User: What is the target, and where does the binder sit?

Reply: It is an HTH LytTR-type domain-containing protein from Cytophagales. The binder, a nanobody, is modelled against a patch of strands and adjoining loops. All structures and binding changes here are computed predictions, not measurements.

User: These are the sequences, numbered sequentially rather than by an antibody scheme.

Target: MTTTLPLPHLHFKHHLPFPVQDVMRLDGKGNYTVLTLSDGTQFLSSRSLGIYETIFPESFFRVHKGCIINLEFLQDLDAERHLAILNDGAEVSVSRRRWPELKVRFTD

Starting binder: EVQLVESGGGVVQPGGSLRLSCAASGSISSDYIMAWYRQAPGKQRELVALINSDGGTGSADSVKGRFTISRVNAKDTVYLQMNSLRPEDTALYYCYMQQGRGSGFAQYWGQGTLVTVSS

Predicted structure:
């Protein structure tokens, strides 16, 4: 393990010019991702959503095939419509499969 | 300090084709993304296609197979080839560039070029 330890250049393609904690949500658009920051700025990435799901902290939660949200920005849930409501008022659909776990995470 | 100039918009019948171009000038880094966005009346601006400085591309599902983004060898001009155009492609199309700047990034927008698809 230690003799061929990957060096910082393996993180090169995941290097972001802002702290991960500033990211409110990620939206996959085919093979690219749009990251929405807490100030409303949108950052465009040529990486797929799945890559970010594997490297971002546990506070990030995949709500459906096309979207990951940062739970630190989750303000409320709408159980009738299966929506996550973020601090900026955005409403994000949550798949049936992911809904039960999101409910548990929201109360934690 | 980056200027983006679009051209190529116009009026076309459904099924037709157009090619948009965007020339970038100014202080351009070796690590950037260029993209096309579009905005139809009453709708939010949406990403259409992107190309990074290494040549990797992406496109929205709504235009996949119909629109192709490309770059000339100079790396500072990108094109959007739009085939099989539909009335719902009618929009103001914006060139966009995103590049690194010290401890952050900068974003630049063109003025837009109008594409109208009507029978």

Do the binder swaps isoleucine 51 to threonine, glycine 58 to alanine and glycine 104 to alanine tend to improve or spoil binding? Ile51 has no steady contact, Gly58 grazes target Asn31 and Tyr32, and Gly104 grazes target Pro17.

Reply: They are predicted to spoil it. Ala58 packs on target Tyr32, but the pose shifts, costing contacts that include binder Thr57's backbone hydrogen bond to target Asn31. No single swap can be blamed, and the start remains the incumbent, the best design so far.

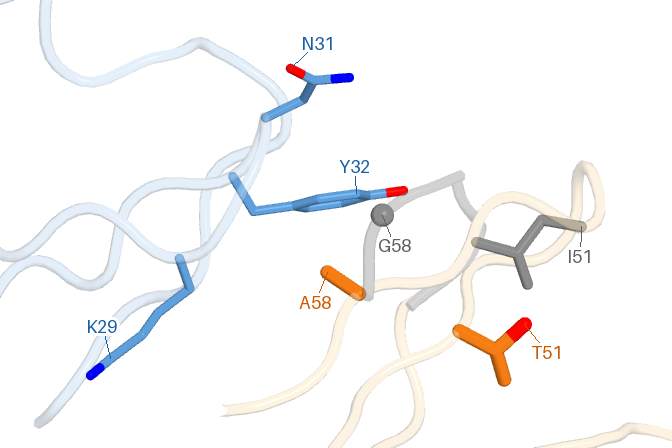
Glycine 58 to alanine and isoleucine 51 to threonine, with old side chains gray, new ones orange, and target Lys29, Asn31 and Tyr32 blue. These views use one predicted model apiece and draw its polar contacts as dashes; the text counts only contacts that most of the models share.

User: Suppose CDR2 takes glycine 55 to asparagine and threonine 57 to proline. Gly55 has no steady contact, and Thr57 makes that bond to Asn31. What happens?

Reply: Predicted binding improves, making this the incumbent. In a shifted pose, Asn55 packs on target Tyr32 and hydrogen-bonds to the backbone of target Ser46, while Pro57 only brushes Tyr32. Binder Asn52 gains a backbone bond to Tyr32, and binder Tyr37 bonds to target Gln42. The amide may anchor a loop that proline stiffens.

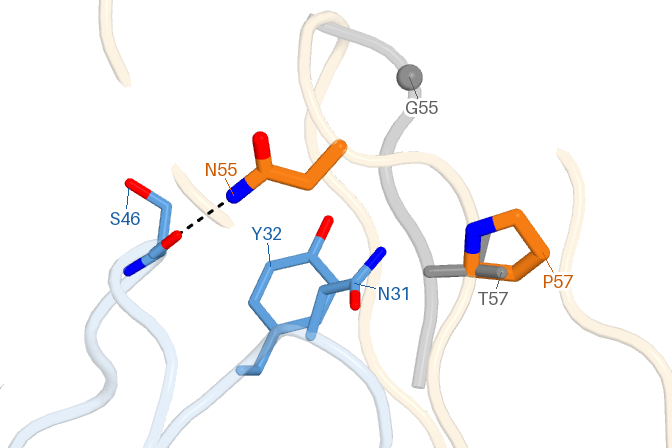
Glycine 55 to asparagine and threonine 57 to proline by target Asn31, Tyr32 and Ser46, with the old binder laid onto the new pose.

User: Is binding weaker or stronger with isoleucine 51 to valine, glycine 104 to aspartate and tyrosine 108 to glutamine? Ile51 now grazes target Tyr32, Gly104 grazes target Pro17, and Tyr108 has no steady partner.

Reply: Roughly equal in the prediction, so the incumbent stays. Val51 still grazes Tyr32, and the other two make no steady contact. Some contacts elsewhere lapse, apparently at little cost.

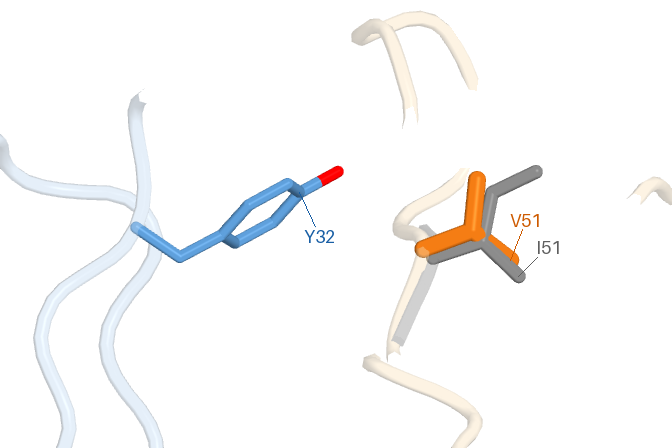
Isoleucine 51 to valine near target Tyr32.

User: Do asparagine 52 to serine, asparagine 55 to glycine and glycine 56 to serine make it stick better? Both asparagines pack on target Tyr32, Asn52 and Gly56 hydrogen-bond to it, and Asn55 bonds to target Ser46.

Reply: No, predicted binding is worse. Ser52 and Ser56 keep the backbone bonds to Tyr32, but Asn52's other contacts and all of Asn55's vanish. The smaller replacements probably cannot reach as the amides do.

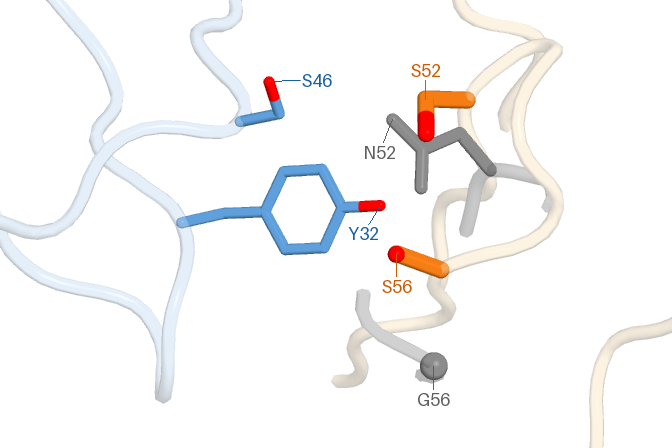
Asparagine 52 to serine and glycine 56 to serine near target Tyr32 and Ser46.

User: Describe the variant with glycine 104 to alanine and tyrosine 108 to arginine. Of the old CDR3 pair, only Gly104 touches the target, faintly, at Pro17.

Reply: It is predicted to bind more weakly than the incumbent. Neither new residue makes steady contact. Binder Phe105 leaves target Phe18, and hydrogen bonds to target Tyr32 and Gln42 are lost, so the effect looks indirect.

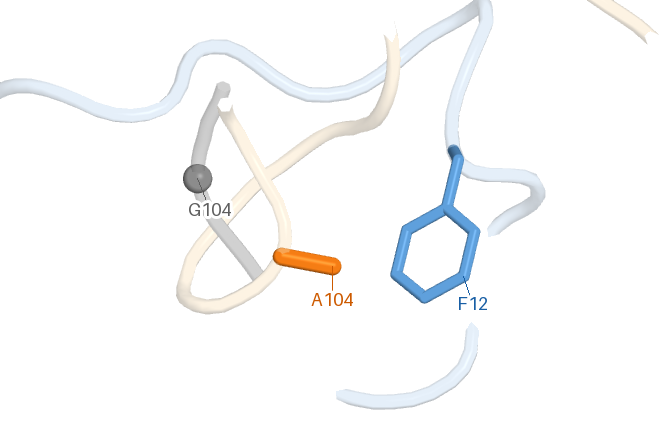
Glycine 104 to alanine with target Phe12, the old binder laid onto the new pose.

User: Does binding get worse or better with leucine 50 to glutamine, asparagine 52 to glutamine and serine 59 to tryptophan? Leu50 packs on target Tyr32 and Leu44, Asn52 bonds to Tyr32, and Ser59 skims target Lys29.

Reply: Far worse, by prediction, with no dependable pose. A polar group in a hydrophobic contact, a longer amide or a bulky ring could each be responsible.

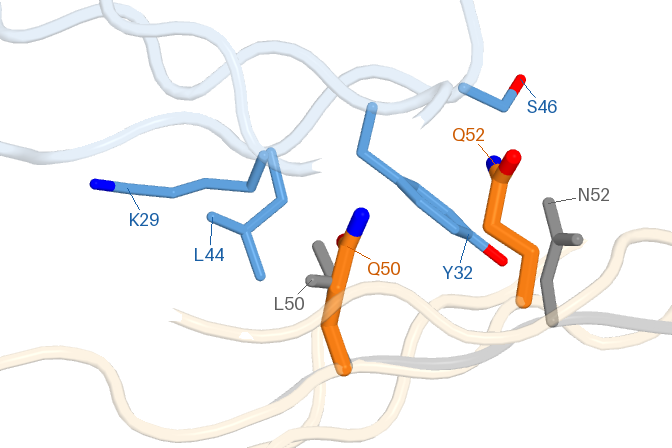
Leucine 50 to glutamine and asparagine 52 to glutamine, laid onto the earlier pose by target Lys29, Tyr32, Leu44 and Ser46.

User: Do asparagine 52 to tyrosine and glycine 56 to serine help or harm? Both old residues hydrogen-bond to target Tyr32.

Reply: They harm predicted binding greatly, and the placement becomes uncertain. Ser56 keeps its bond in the earlier variant, so suspicion falls on the ring at 52, perhaps too large for that spot.

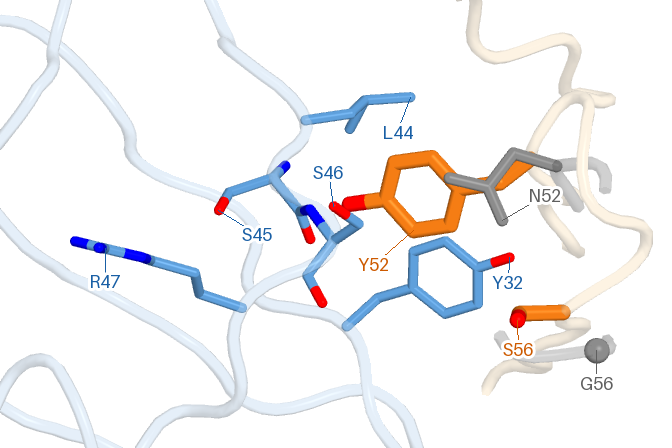
Asparagine 52 to tyrosine and glycine 56 to serine, laid onto the earlier pose by target Tyr32, Leu44 and Ser46.

User: Suppose we make proline 57 to alanine and glycine 58 to serine. Both old residues brush target Tyr32, and Gly58 also brushes target Lys29.

Reply: Binding is expected to weaken. Ser58 packs on Tyr32, but Ala57 loses touch and the pose slips toward the starting arrangement, giving up binder Asn52's backbone bond and Tyr37's bond. That suggests proline helps by shaping the loop.

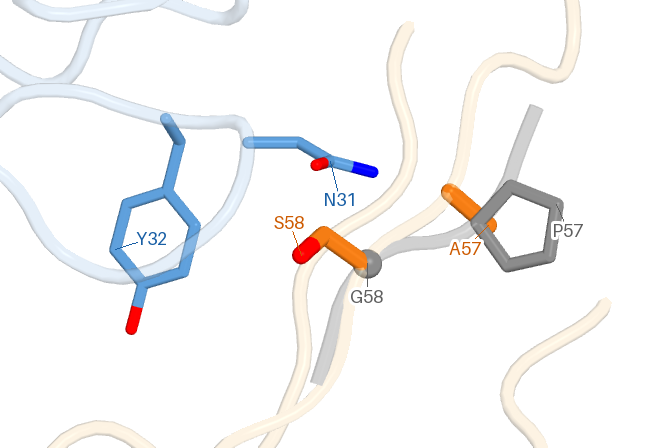
Proline 57 to alanine and glycine 58 to serine by target Asn31 and Tyr32, with the old binder laid onto the new pose.

User: Weaker or stronger with glycine 58 to valine and phenylalanine 105 to isoleucine? Gly58 skims target Lys29 and Tyr32, while Phe105 packs on target Pro17, Phe18, Thr41 and Phe43.

Reply: Much weaker in the model, which finds no reliable arrangement. Isoleucine may cover that largely hydrophobic patch less well than a flat ring, or branched valine may crowd CDR2.

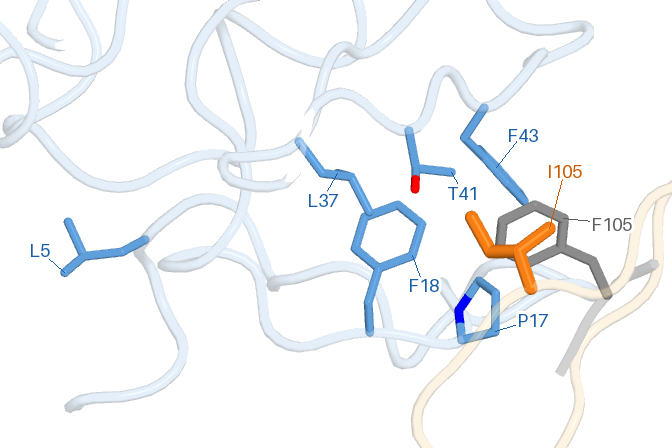
Phenylalanine 105 to isoleucine with target Pro17, Phe18, Thr41 and Phe43.

User: Do isoleucine 51 to threonine and glycine 58 to alanine make it stick better? Both old residues lightly touch target Tyr32, and Gly58 also target Lys29.

Reply: Yes, predicted binding improves, and this becomes the incumbent. Thr51 still only grazes Tyr32, while Ala58 packs on it, plausibly filling a small gap with its methyl. The first variant also has this pair, so the reshaped CDR2 or the absence of Ala104 may explain the difference.

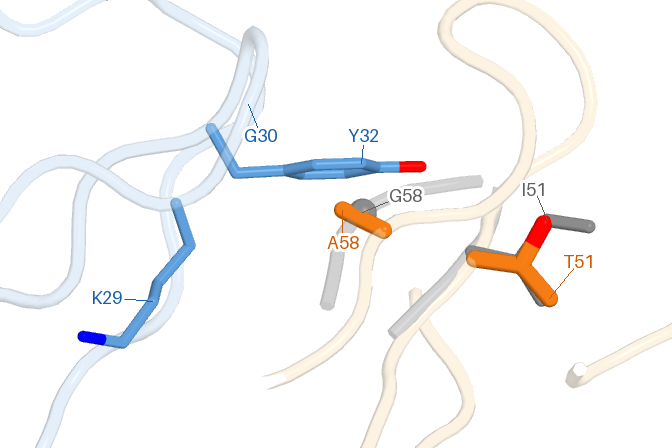
Glycine 58 to alanine and isoleucine 51 to threonine near target Lys29, Gly30 and Tyr32.

User: Describe the effect of tyrosine 32 to asparagine, in the binder's own CDR1, with glycine 100 to arginine in CDR3. Neither old residue has a steady contact.

Reply: It is modelled to bind about as the incumbent does, so neither swap is kept. Binder Asn55 gains packing on target Asn31, but the new side chains find no steady partner, which may be why little changes.

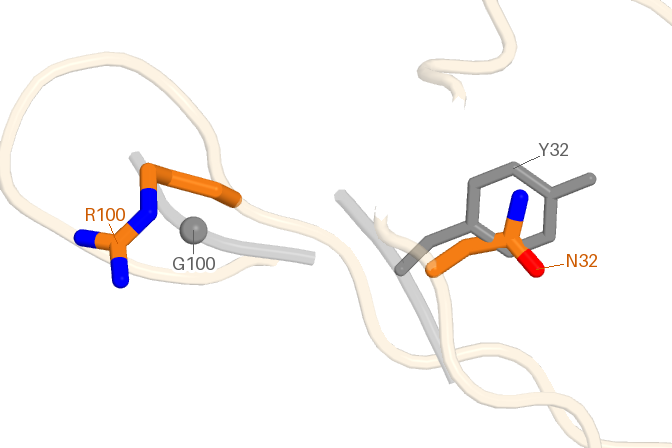
Glycine 100 to arginine and binder tyrosine 32 to asparagine, with no target residue close enough to draw.

User: Worse or better if those two swaps come with glycine 104 to alanine? Gly104 grazes target Pro17.

Reply: Better, by prediction, and all three enter the incumbent. Ala104 brushes target Leu7, while binder Phe105 loses target Phe18, so the contacts hardly explain it. Alanine is the only difference from the previous variant, but it also appears in weaker ones, so its benefit seems to depend on context.

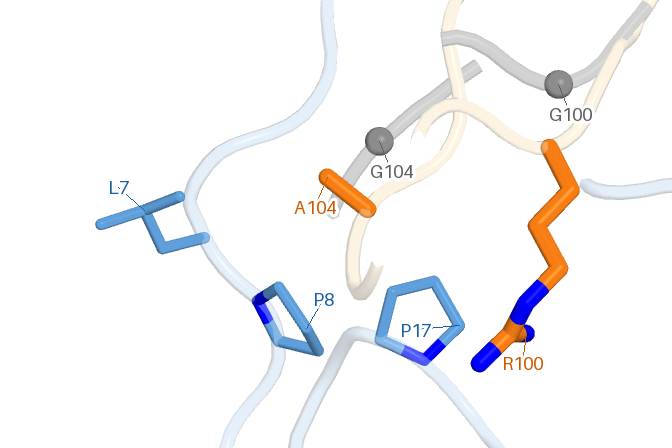
Glycine 104 to alanine and glycine 100 to arginine with target Leu7, Pro8 and Pro17.

User: Do isoleucine 33 to serine and asparagine 55 to methionine improve or spoil things? Ile33, in CDR1, packs on target Tyr32 and Leu44. Asn55 packs on Tyr32 and bonds to the target backbone at Asn31 and Ser46.

Reply: They spoil predicted binding badly, leaving no trustworthy pose. Serine offers little hydrophobic surface and methionine lacks the amide, so both anchors probably suffer.

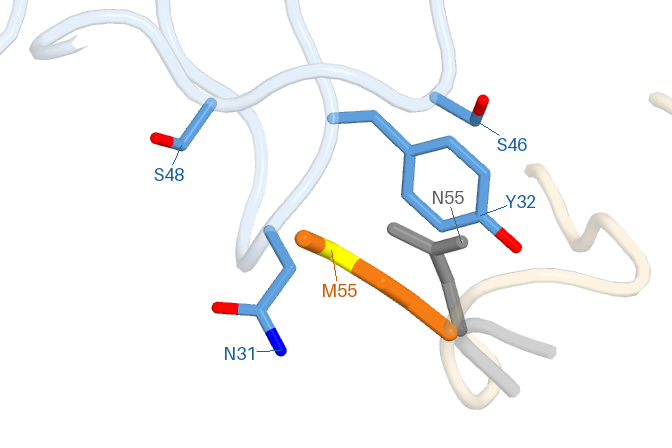
Asparagine 55 to methionine, laid onto the earlier pose by target Asn31, Tyr32 and Ser46.

User: Suppose we introduce alanine 35 to serine and alanine 58 to methionine. Ala35 grazes target Leu44, and Ala58 packs on target Tyr32.

Reply: Predicted binding drops sharply. Ser35 still grazes Leu44, and Met58 spreads over target Lys29, Gly30 and Tyr32. However, binder Leu50 stops packing on Leu44, and Asn55 on target Ser46. The long side chain may pry the loop away.

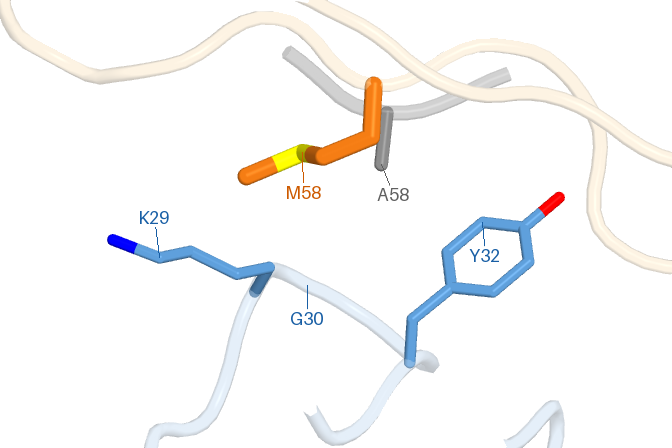
Alanine 58 to methionine against target Lys29, Gly30 and Tyr32.

User: Weaker or stronger with serine 59 to asparagine, tyrosine 96 to leucine and tyrosine 108 to valine? Ser59 skims target Lys29, Tyr96 packs on target Leu44, and Tyr108 brushes target Thr2 and Thr3.

Reply: Roughly equal in the model, so the incumbent holds. Leu96 only grazes Leu44, and the other two lose touch. In a shifted pose, binder Arg100 bonds to target His15's backbone and Phe105 regains target Phe18 and Thr41, perhaps compensating.

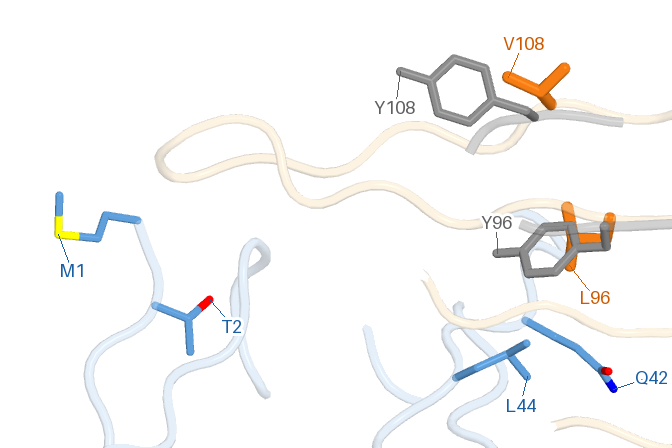
Tyrosine 96 to leucine and tyrosine 108 to valine with target Met1, Thr2, Gln42 and Leu44.

User: Do leucine 50 to proline and tyrosine 108 to proline make it stick better? Leu50 packs on target Tyr32 and Leu44, and Tyr108 brushes target Thr2 and Thr3.

Reply: No, predicted binding is far worse, and no credible pose emerges. Proline lacks leucine's reach and a backbone hydrogen-bond donor, so it may disrupt both packing and the binder's strands.

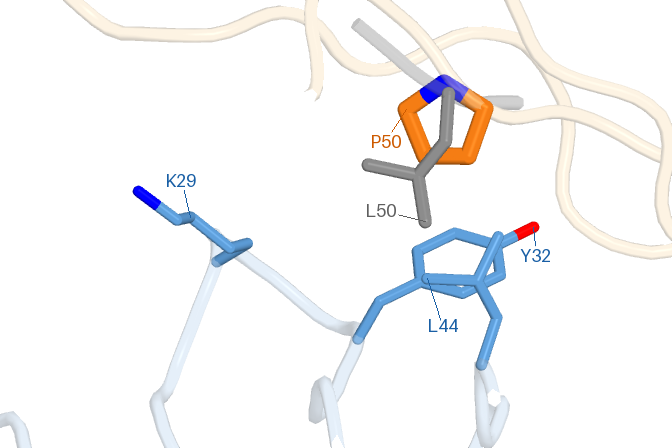
Leucine 50 to proline near target Lys29, Tyr32 and Leu44.

User: Which design comes out best?

Reply: The incumbent carrying Asn32, Thr51, Asn55, Pro57, Ala58, Arg100 and Ala104. It is predicted to bind far better than the start, with a confidently modelled interface.

Its sequence: EVQLVESGGGVVQPGGSLRLSCAASGSISSDNIMAWYRQAPGKQRELVALTNSDNGPASADSVKGRFTISRVNAKDTVYLQMNSLRPEDTALYYCYMQQRRGSAFAQYWGQGTLVTVSS

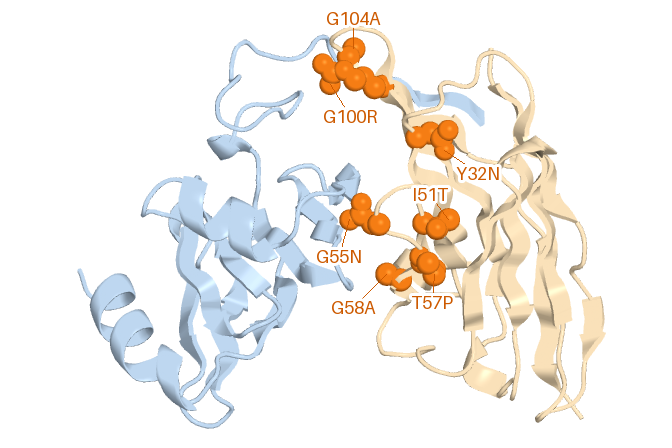
The final complex, with the target pale blue, the binder pale orange and changed side chains as orange spheres.

User: What does this target want from a binder?

Reply: The predictions favor a close fit around target Tyr32 and Leu44, with hydrophobic binder residues Ile33 and Leu50 touching both. In CDR2 they favor short amides at 52 and 55 for hydrogen bonds, glycine at 56, proline at 57 and a small alanine at 58. In CDR3, Phe105's ring covers target Pro17 and Phe43, while Gln98 and Gln107 bond to the target backbone at Leu44 and Gln42.

They disfavor bulk at binder positions 52 and 58, polar residues at 33 and 50, proline at 50, and losing either amide or the ring at 105. Because swaps come in groups, these preferences remain inferences.